Student: The target is the bacterial transcription elongation factor GreA: MTTSFLTREGFEALQKELDFLRDERREEIAERLHEAIIEGGELIENAEYEAAKNEQAFVEGRIKELEILLATARIVDEGVKQTGVIQVGTRVTIQEEDGEPEEYVIVGAAEANPSQGKVSNESPLGKALVNRRAGDTVTVNAPAGSFTVTILKVE

The starting nanobody, numbered sequentially, is: QVQLQESGGGLVQPGGSLRLSCAASGFTFSDDDMYWVRQAPEKGLEWVSVIYDFGGRTYYADSVKGRFTVSRDNAKNTLYLQMNSLKPEDAAQYYCAKVGRDGSGLESLVRGQGTQVTVSS

Backbone model:
């Protein structure tokens, strides 16, 4: 059983996606499938039927994925900053040697989006930062090579 | 060769119940969506119910919701339709069906010979 760590906002967004897939997409696809059969009687439009079956498989796969993720998720409260220790939900400012400060939010893998500054706690950078404090210098062991960062701020 | 054989039809009074069965062979039953369709005299086929392979989800035509229940027993390769609170408008030849491919590769509805349900008082 894999535990996922989500912010409250992330959990709510994924729940909204799951509800949409269950309540609207799943039903829409089922209607397309049975209409293709009933209208033709003996004939099924191959391309339309195959497209709907493929879409069904995709939607049902995503539903199953979300159901497992949300059933095993633990919500991390972003508003609690009691210890100054980096964890999922923490906003952190770091600086590479000779670089400019960069701000990231540590999130679970399901919420990761590097282009928006959301770094997975399971990524090389995230692993190096979790459980650290402002003032720490840590080594990040990434596939492209190792580098060091200094933690300037934890919020 | 796909084979579907329906049974369990008969004469019943309005408000009565029947349970239809469909014995399946010649394909991997558990991998396929299974359908019930029906045909009243001088009418086209009407979709009644489906049970999908994904999680065994079921769907029903509006005219039968709440009265009919589709189920499957994959160990016995058998599809069922429990029909309760039967109405005269439910009288029809009932078929179980699946989507299959013909020799040209086109998909088509494959069904059995059907079983007759008659509702009269």
């Amino acid at each position: 059983m894999t535990t996922s760590f989500l912010t409250r906002e992330g959990f709510e967004a994924l729940q909204k996606e799951l509800d949409f897939l269950r309540d609207e997409r799943r039903e829409e696809i089922a209607e397309r499938l049975h209409e293709a059969i009933i209208e033709g009687g003996e004939l099924i439009e191959n391309a339309e039927y195959e497209a709907a079956k493929n879409e069904q498989a995709f939607v049902e796969g995503r539903i199953k994925e979300l159901e497992i993720l949300l059933a095993t998720a633990r919500i991390v409260d972003e508003g609690v900053k009691q210890t100054g220790v980096i964890q999922v939900g923490t906003r952190v400012t770091i600086q590479e040697e000779d670089g400019e400060p960069e701000e990231y939010v540590i999130v679970g893998a399901a919420e990761a989006n590097p282009s928006q500054g959301k770094v997975s706690n399971e990524s090389p950078l995230g692993k190096a930062l979790v459980n650290r404090r402002a003032g720490d210098t840590v080594t990040v062991n990434a596939p492209a090579g190792s580098f060091t960062v200094t933690i300037l701020k934890v919020e | 060769q796909v084979q579907l054989q329906e049974s369990g039809g008969g004469l019943v009074q309005p408000g009565g119940s029947l349970r239809l069965s469909c014995a399946a062979s010649g394909f991997t039953f558990s991998d396929d969506d299974m359908y019930w369709v029906r045909q009243a005299p001088e009418k086209g086929l009407e979709w009644v119910s489906v049970i999908y392979d994904f999680g065994g989800r079921t769907y029903y035509a509006d005219s039968v919701k709440g009265r009919f229940t589709v189920s499957r027993d994959n160990a016995k390769n058998t599809l069922y339709l429990q029909m309760n609170s039967l109405k005269p408008e439910d009288a029809a030849q009932y078929y179980c069906a699946k989507v299959g491919r013909d020799g040209s590769g086109l998909e088509s509805l494959v069904r059995g010979q059907g079983t007759q349900v008659t509702v009269s008082s």

Tutor: All structures and binding effects here are computed estimates, untested by experiment.

Student: Could D33W/E107L cost the binder some of its predicted grip on the target?

Tutor: Yes, the modelled grip loosens. In the starting binder, Asp33 forms a salt bridge with target Lys53, while Glu107 lies against target Asn46, Tyr49 and Glu50. The variant has no reliable pose, but losing the bridge may outweigh removing a negative charge near Glu50.

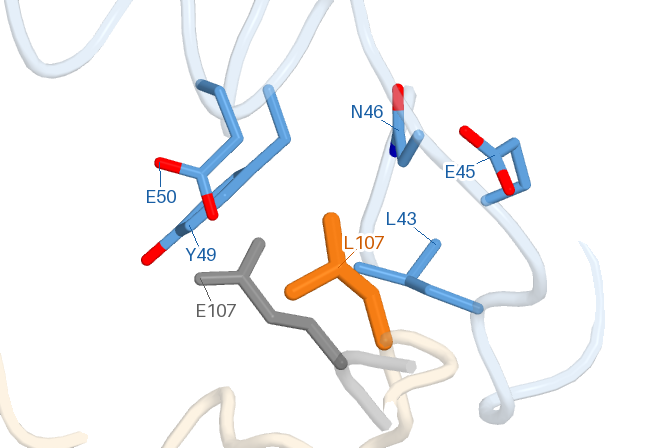
E107L near target Asn46, Tyr49 and Glu50, with the old side chain gray, the new one orange and target residues blue. The close-ups each come from a single predicted structure, whose polar contacts are dashed; the text goes by what most predictions agree on, which may be fewer bonds.

Student: Relative to the starting design, would Y52L/E107D be expected to raise or lower binding?

Tutor: Lower it, most likely. Binder Tyr52 rests on target Leu33 and Gln56. Both replacements are smaller and might fall short of their partners, though the modelled complex is too uncertain to tell.

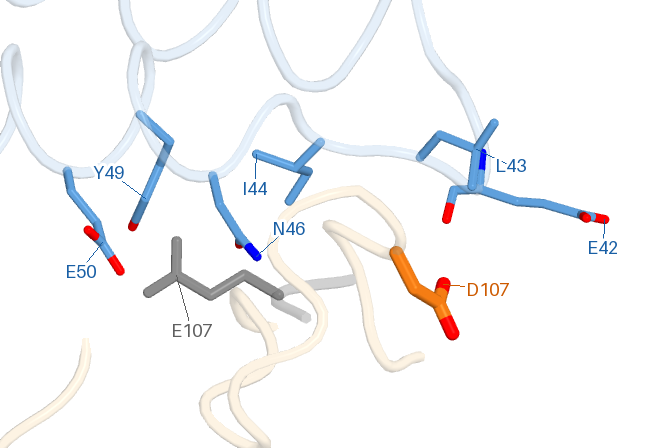
E107D, overlaid on the earlier pose, near target Asn46, Tyr49 and Glu50.

Student: Should R57L be avoided?

Tutor: Not necessarily; it's predicted to be neutral. Leucine keeps the contact with target Arg26 without pairing two positive charges. Binder Glu107 gains a backbone hydrogen bond to target Ile44, but binder Tyr59 loses its hydrogen bond to target Glu27. These changes may cancel, and the starting sequence remains the working design.

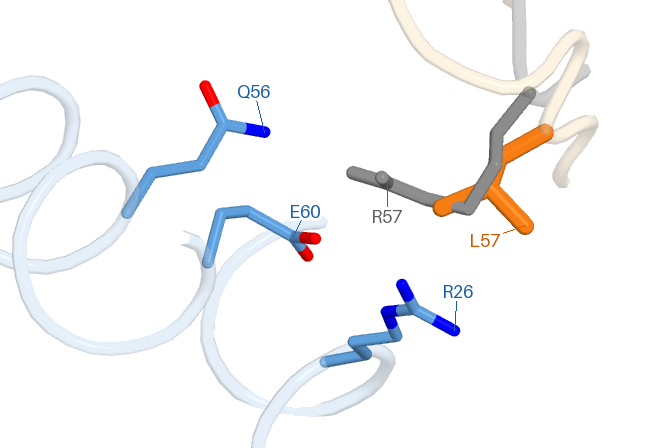
R57L beside target Arg26, Gln56 and Glu60.

Student: Could D33Y/R101G weaken the binder's predicted hold?

Tutor: Yes, the modelled hold weakens sharply, leaving no dependable pose. The mutations remove the salt bridges from binder Asp33 to target Lys53 and from binder Arg101 to target Glu50. Either loss could be responsible.

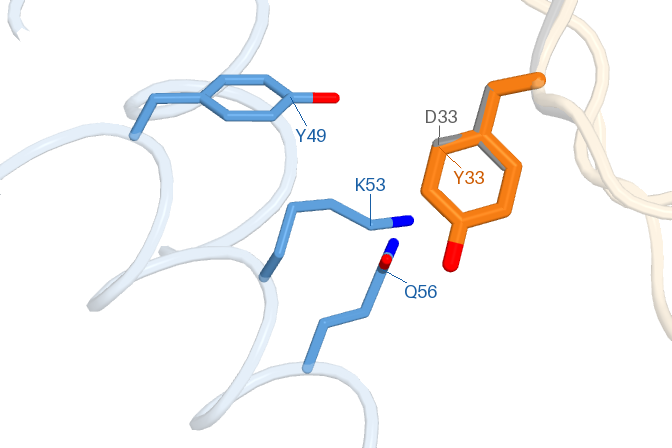
D33Y, overlaid on the earlier pose, with target Tyr49, Lys53 and Gln56.

Student: Relative to the working design, would Y52R/V99A be expected to raise or lower binding?

Tutor: Most likely lower it a great deal. Arginine puts a charge where a ring meets the target's hydrophobic Leu33, and alanine trims binder Val99, which touches target Ile44 and Tyr49. Both could spoil the packing, though the new contacts can't be established.

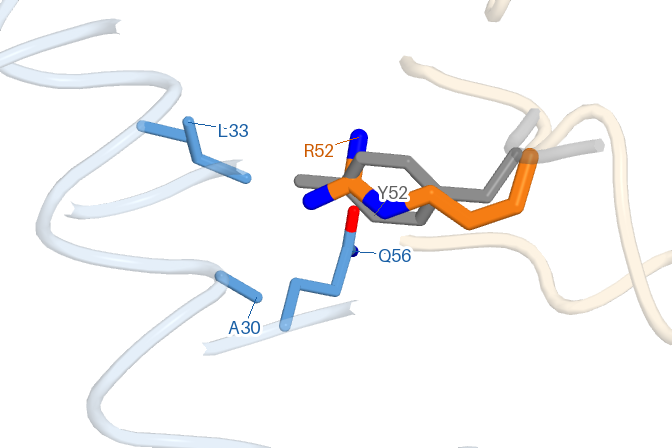
Y52R, overlaid on the earlier pose, near target Ala30, Leu33 and Gln56.

Student: Should Y52G be avoided?

Tutor: Yes, predicted binding drops steeply, and the binder can't be placed with confidence. Glycine leaves no side chain to cover target Leu33 and Gln56. As a lone mutation, it gives more direct evidence that binder Tyr52 matters, probably through its ring, though added loop flexibility could contribute.

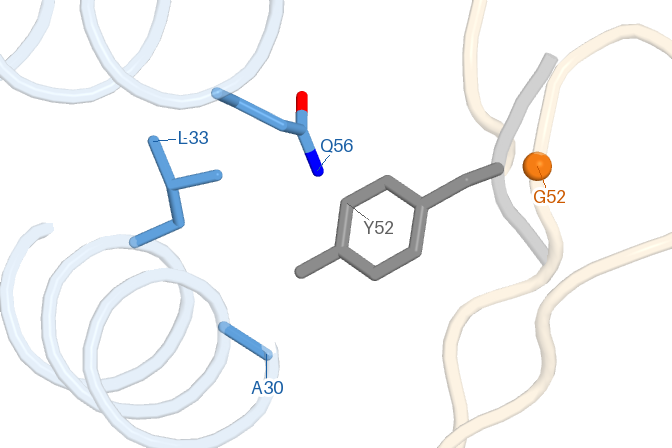
Y52G, overlaid on the earlier pose, with target Ala30, Leu33 and Gln56.

Student: Could R57K/V99L cost some of the modelled grip?

Tutor: Yes, the grip is expected to slacken. Lysine keeps a positive charge by target Arg26, and leucine may be too bulky for valine's place against target Ile44 and Tyr49. Without a trustworthy pose, that is conjecture.

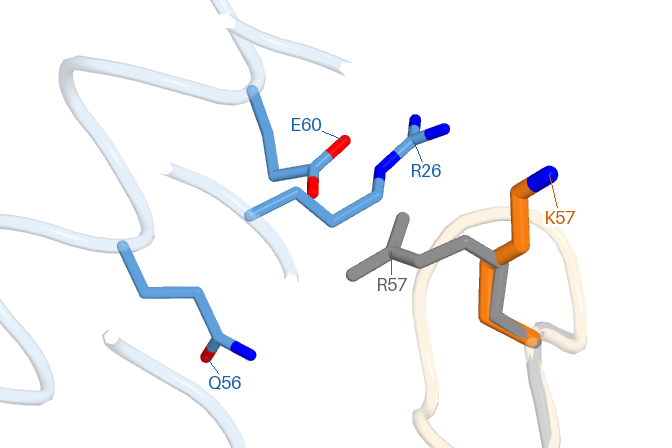
R57K, overlaid on the earlier pose, beside target Arg26, Gln56 and Glu60.

Student: Would D32Y be expected to raise or lower binding?

Tutor: Raise it, most likely, so D32Y enters the working design. Neither residue at this position touches the target steadily, which suggests an indirect effect. The binder shifts: its Asp33 gains a hydrogen bond to target Tyr49 and packs against target Lys53, and its Asp53 forms a salt bridge with that lysine. Binder Arg101 loses its bridge to target Glu50, while binder Glu107 moves clear of that same negative charge.

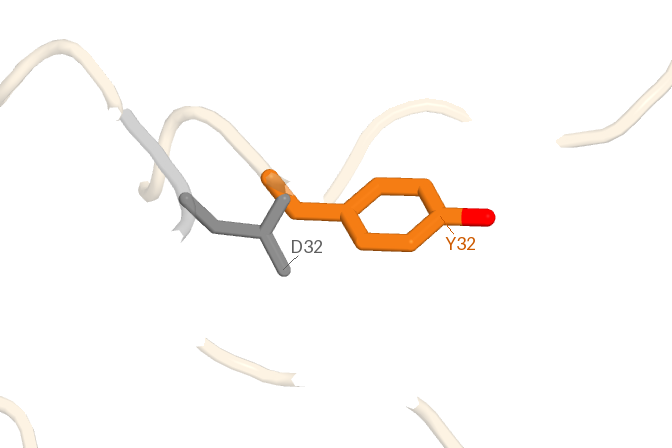
D32Y, with no target residue close enough to be drawn.

Student: Is F54R/R101Y something to avoid?

Tutor: Yes, computed binding falls. Binder Phe54 spans target Gln56, Ala57 and Glu60, whereas arginine keeps only Ala57, so a flat ring may suit this helix surface better. Binder position 101 trades a backbone hydrogen bond to target Asn46 for packing. The pose also moves and sheds other hydrogen bonds, so neither mutation can be singled out.

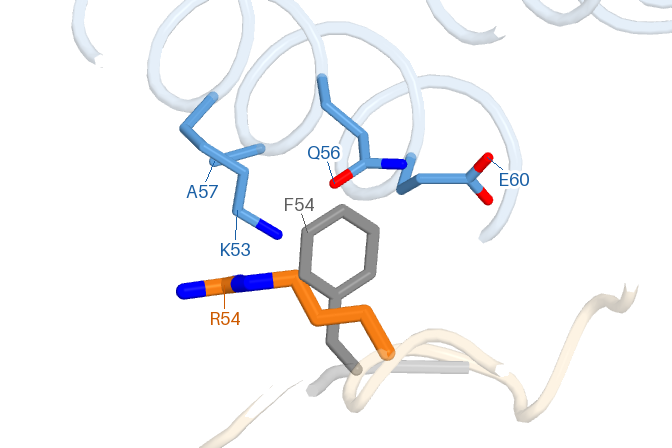
F54R near target Lys53, Gln56, Ala57 and Glu60.

Student: Could S104G/G105R loosen the modelled grip?

Tutor: Yes, it loosens in the prediction. Binder Gly105 makes a backbone hydrogen bond with target Ile37, while arginine instead leans on target Gly41. Binder position 104 only grazes the target either way, and binder Gly103 loses its hydrogen bond to target Asn46. The loop may need glycine at 105 to adopt its earlier shape.

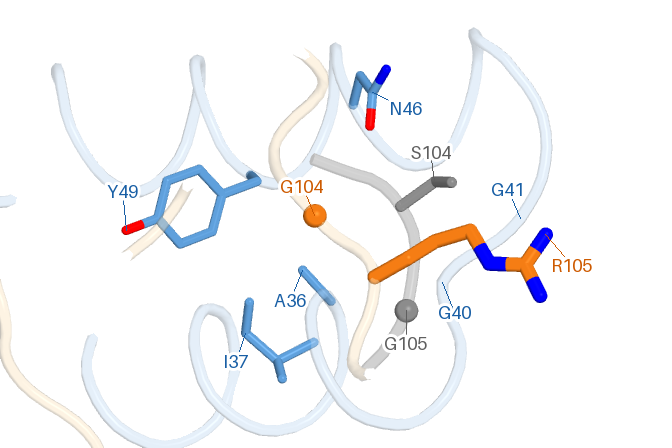
S104G/G105R, with the old binder overlaid on the new pose, near target Ile37, Gly41 and Asn46.

Student: Compared with the working design, is D33M/R101L predicted to raise or lower binding?

Tutor: Lower it severely, most likely. Methionine can't reproduce binder Asp33's salt bridge to target Lys53 and is a poor hydrogen-bond partner for target Tyr49. Binder Arg101's backbone hydrogen bond with target Asn46 may also suffer, but no credible pose emerges to show it.

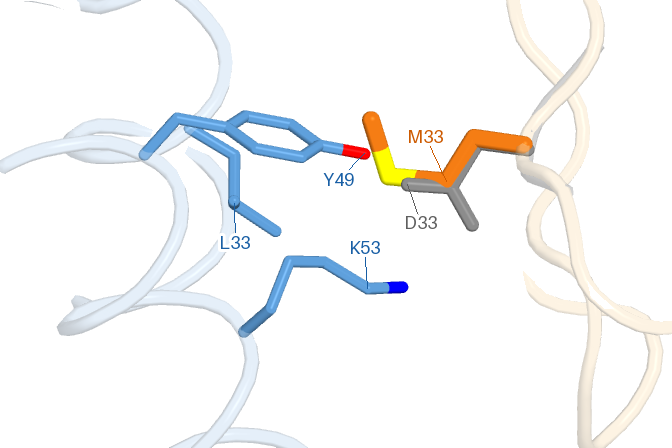
D33M, overlaid on the earlier pose, with target Leu33, Tyr49 and Lys53.

Student: Should S104Y/L109V be avoided?

Tutor: No, it boosts predicted binding greatly, and both mutations join the working design. Binder Leu109 only brushes target Ile37, whereas valine, in a shifted pose, settles against target Leu43 and Glu45. Binder Tyr35 gains packing with target His34 and Tyr49, plus a hydrogen bond to the latter, though some contacts go, including binder Trp47's with target Ile38. Binder Tyr104 has no stable target contact. The smaller valine may let the binder seat better, but the mutations aren't tested separately.

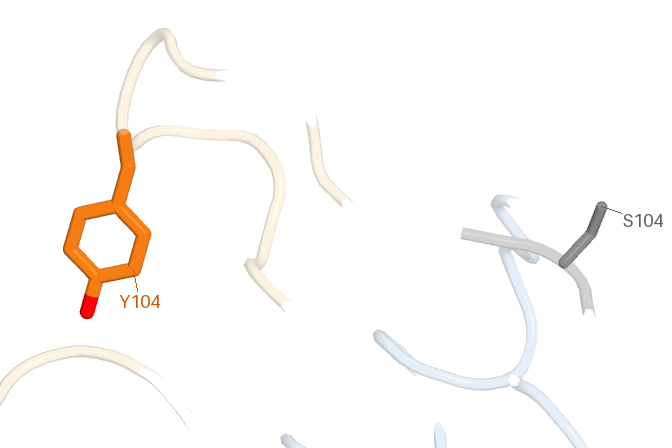
S104Y, with the old binder overlaid on the new pose and no target residue near enough to draw.

Student: Could D53T cost the binder some of its predicted hold?

Tutor: Yes, the computed hold weakens. Binder Asp53 pairs with target Lys53, while neutral threonine finds no lasting partner. Binder Asp33 also stops packing against that lysine. New contacts with target Ala30 and Ala57 apparently don't make up for the missing salt bridge.

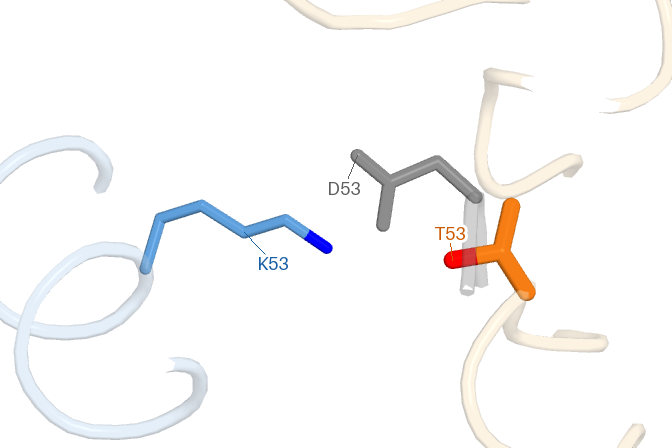
D53T beside target Lys53.

Student: Would Y35K be expected to raise or lower binding?

Tutor: Lower it, probably by a wide margin. Binder Tyr35 nestles among target His34, Ile37 and Tyr49, hydrogen-bonding to the last. Lysine's placement is uncertain, but a flexible, charged chain seems a poor substitute for a ring in such a snug spot.

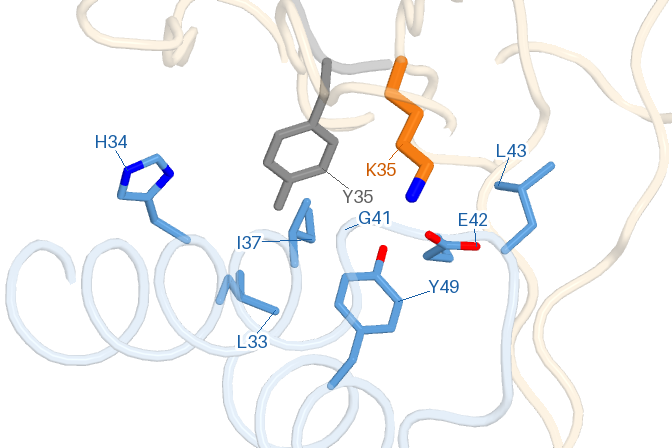
Y35K among target Leu33, His34, Ile37 and Tyr49.

Student: Should S108H/V109L be avoided?

Tutor: Yes, modelled binding drops heavily. Binder Ser108 skims target Glu45, and histidine makes no steady contact. The restored leucine leaves target Leu43 and Glu45 for Ile37, and the pose shifts. Binder Asp33 loses its hydrogen bond to target Tyr49, and binder Tyr35 parts from target His34. Since binder Tyr104 is still present, this supports a role for valine, though histidine may share the blame.

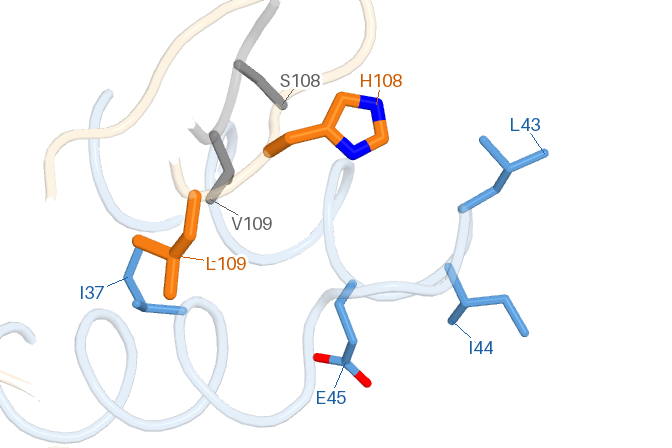
S108H/V109L near target Ile37, Leu43, Ile44 and Glu45.

Student: Which design comes out best overall?

Tutor: The one carrying D32Y/S104Y/L109V, with a confidently modelled interface and far better predicted binding than the start: QVQLQESGGGLVQPGGSLRLSCAASGFTFSDYDMYWVRQAPEKGLEWVSVIYDFGGRTYYADSVKGRFTVSRDNAKNTLYLQMNSLKPEDAAQYYCAKVGRDGYGLESVVRGQGTQVTVSS

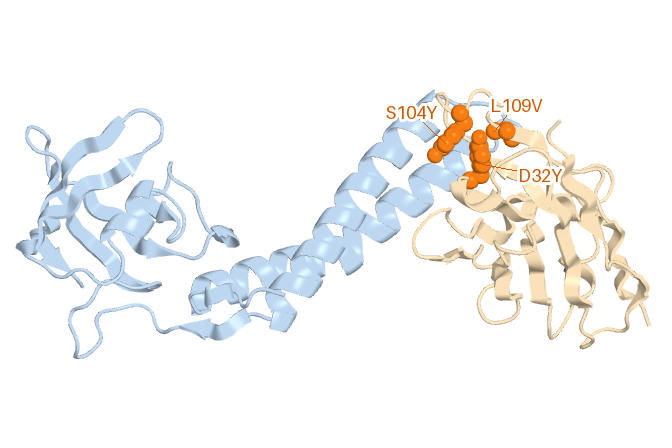
The final complex, with the target pale blue, the binder pale orange and the D32Y/S104Y/L109V side chains as orange spheres.

Student: So what does this target want from a binder?

Tutor: The predictions favor acidic side chains at binder positions 33 and 53, around target Lys53, although only Asp53 is tested alone. They favor aromatic rings along the target's helices: binder Tyr35 against His34, Ile37 and Tyr49, binder Tyr52 against Leu33 and, less certainly, binder Phe54 against Gln56 and Glu60.

Paired mutations point to compact valines at binder position 99, against target Ile37 and Tyr49, and at 109, against target Leu43 and Glu45. Binder Tyr32 seems to help indirectly, and position 57 tolerates leucine in the starting design. The predictions argue against removing the acids at 33 and 53, swapping the interface rings for small or charged residues, or enlarging those valines.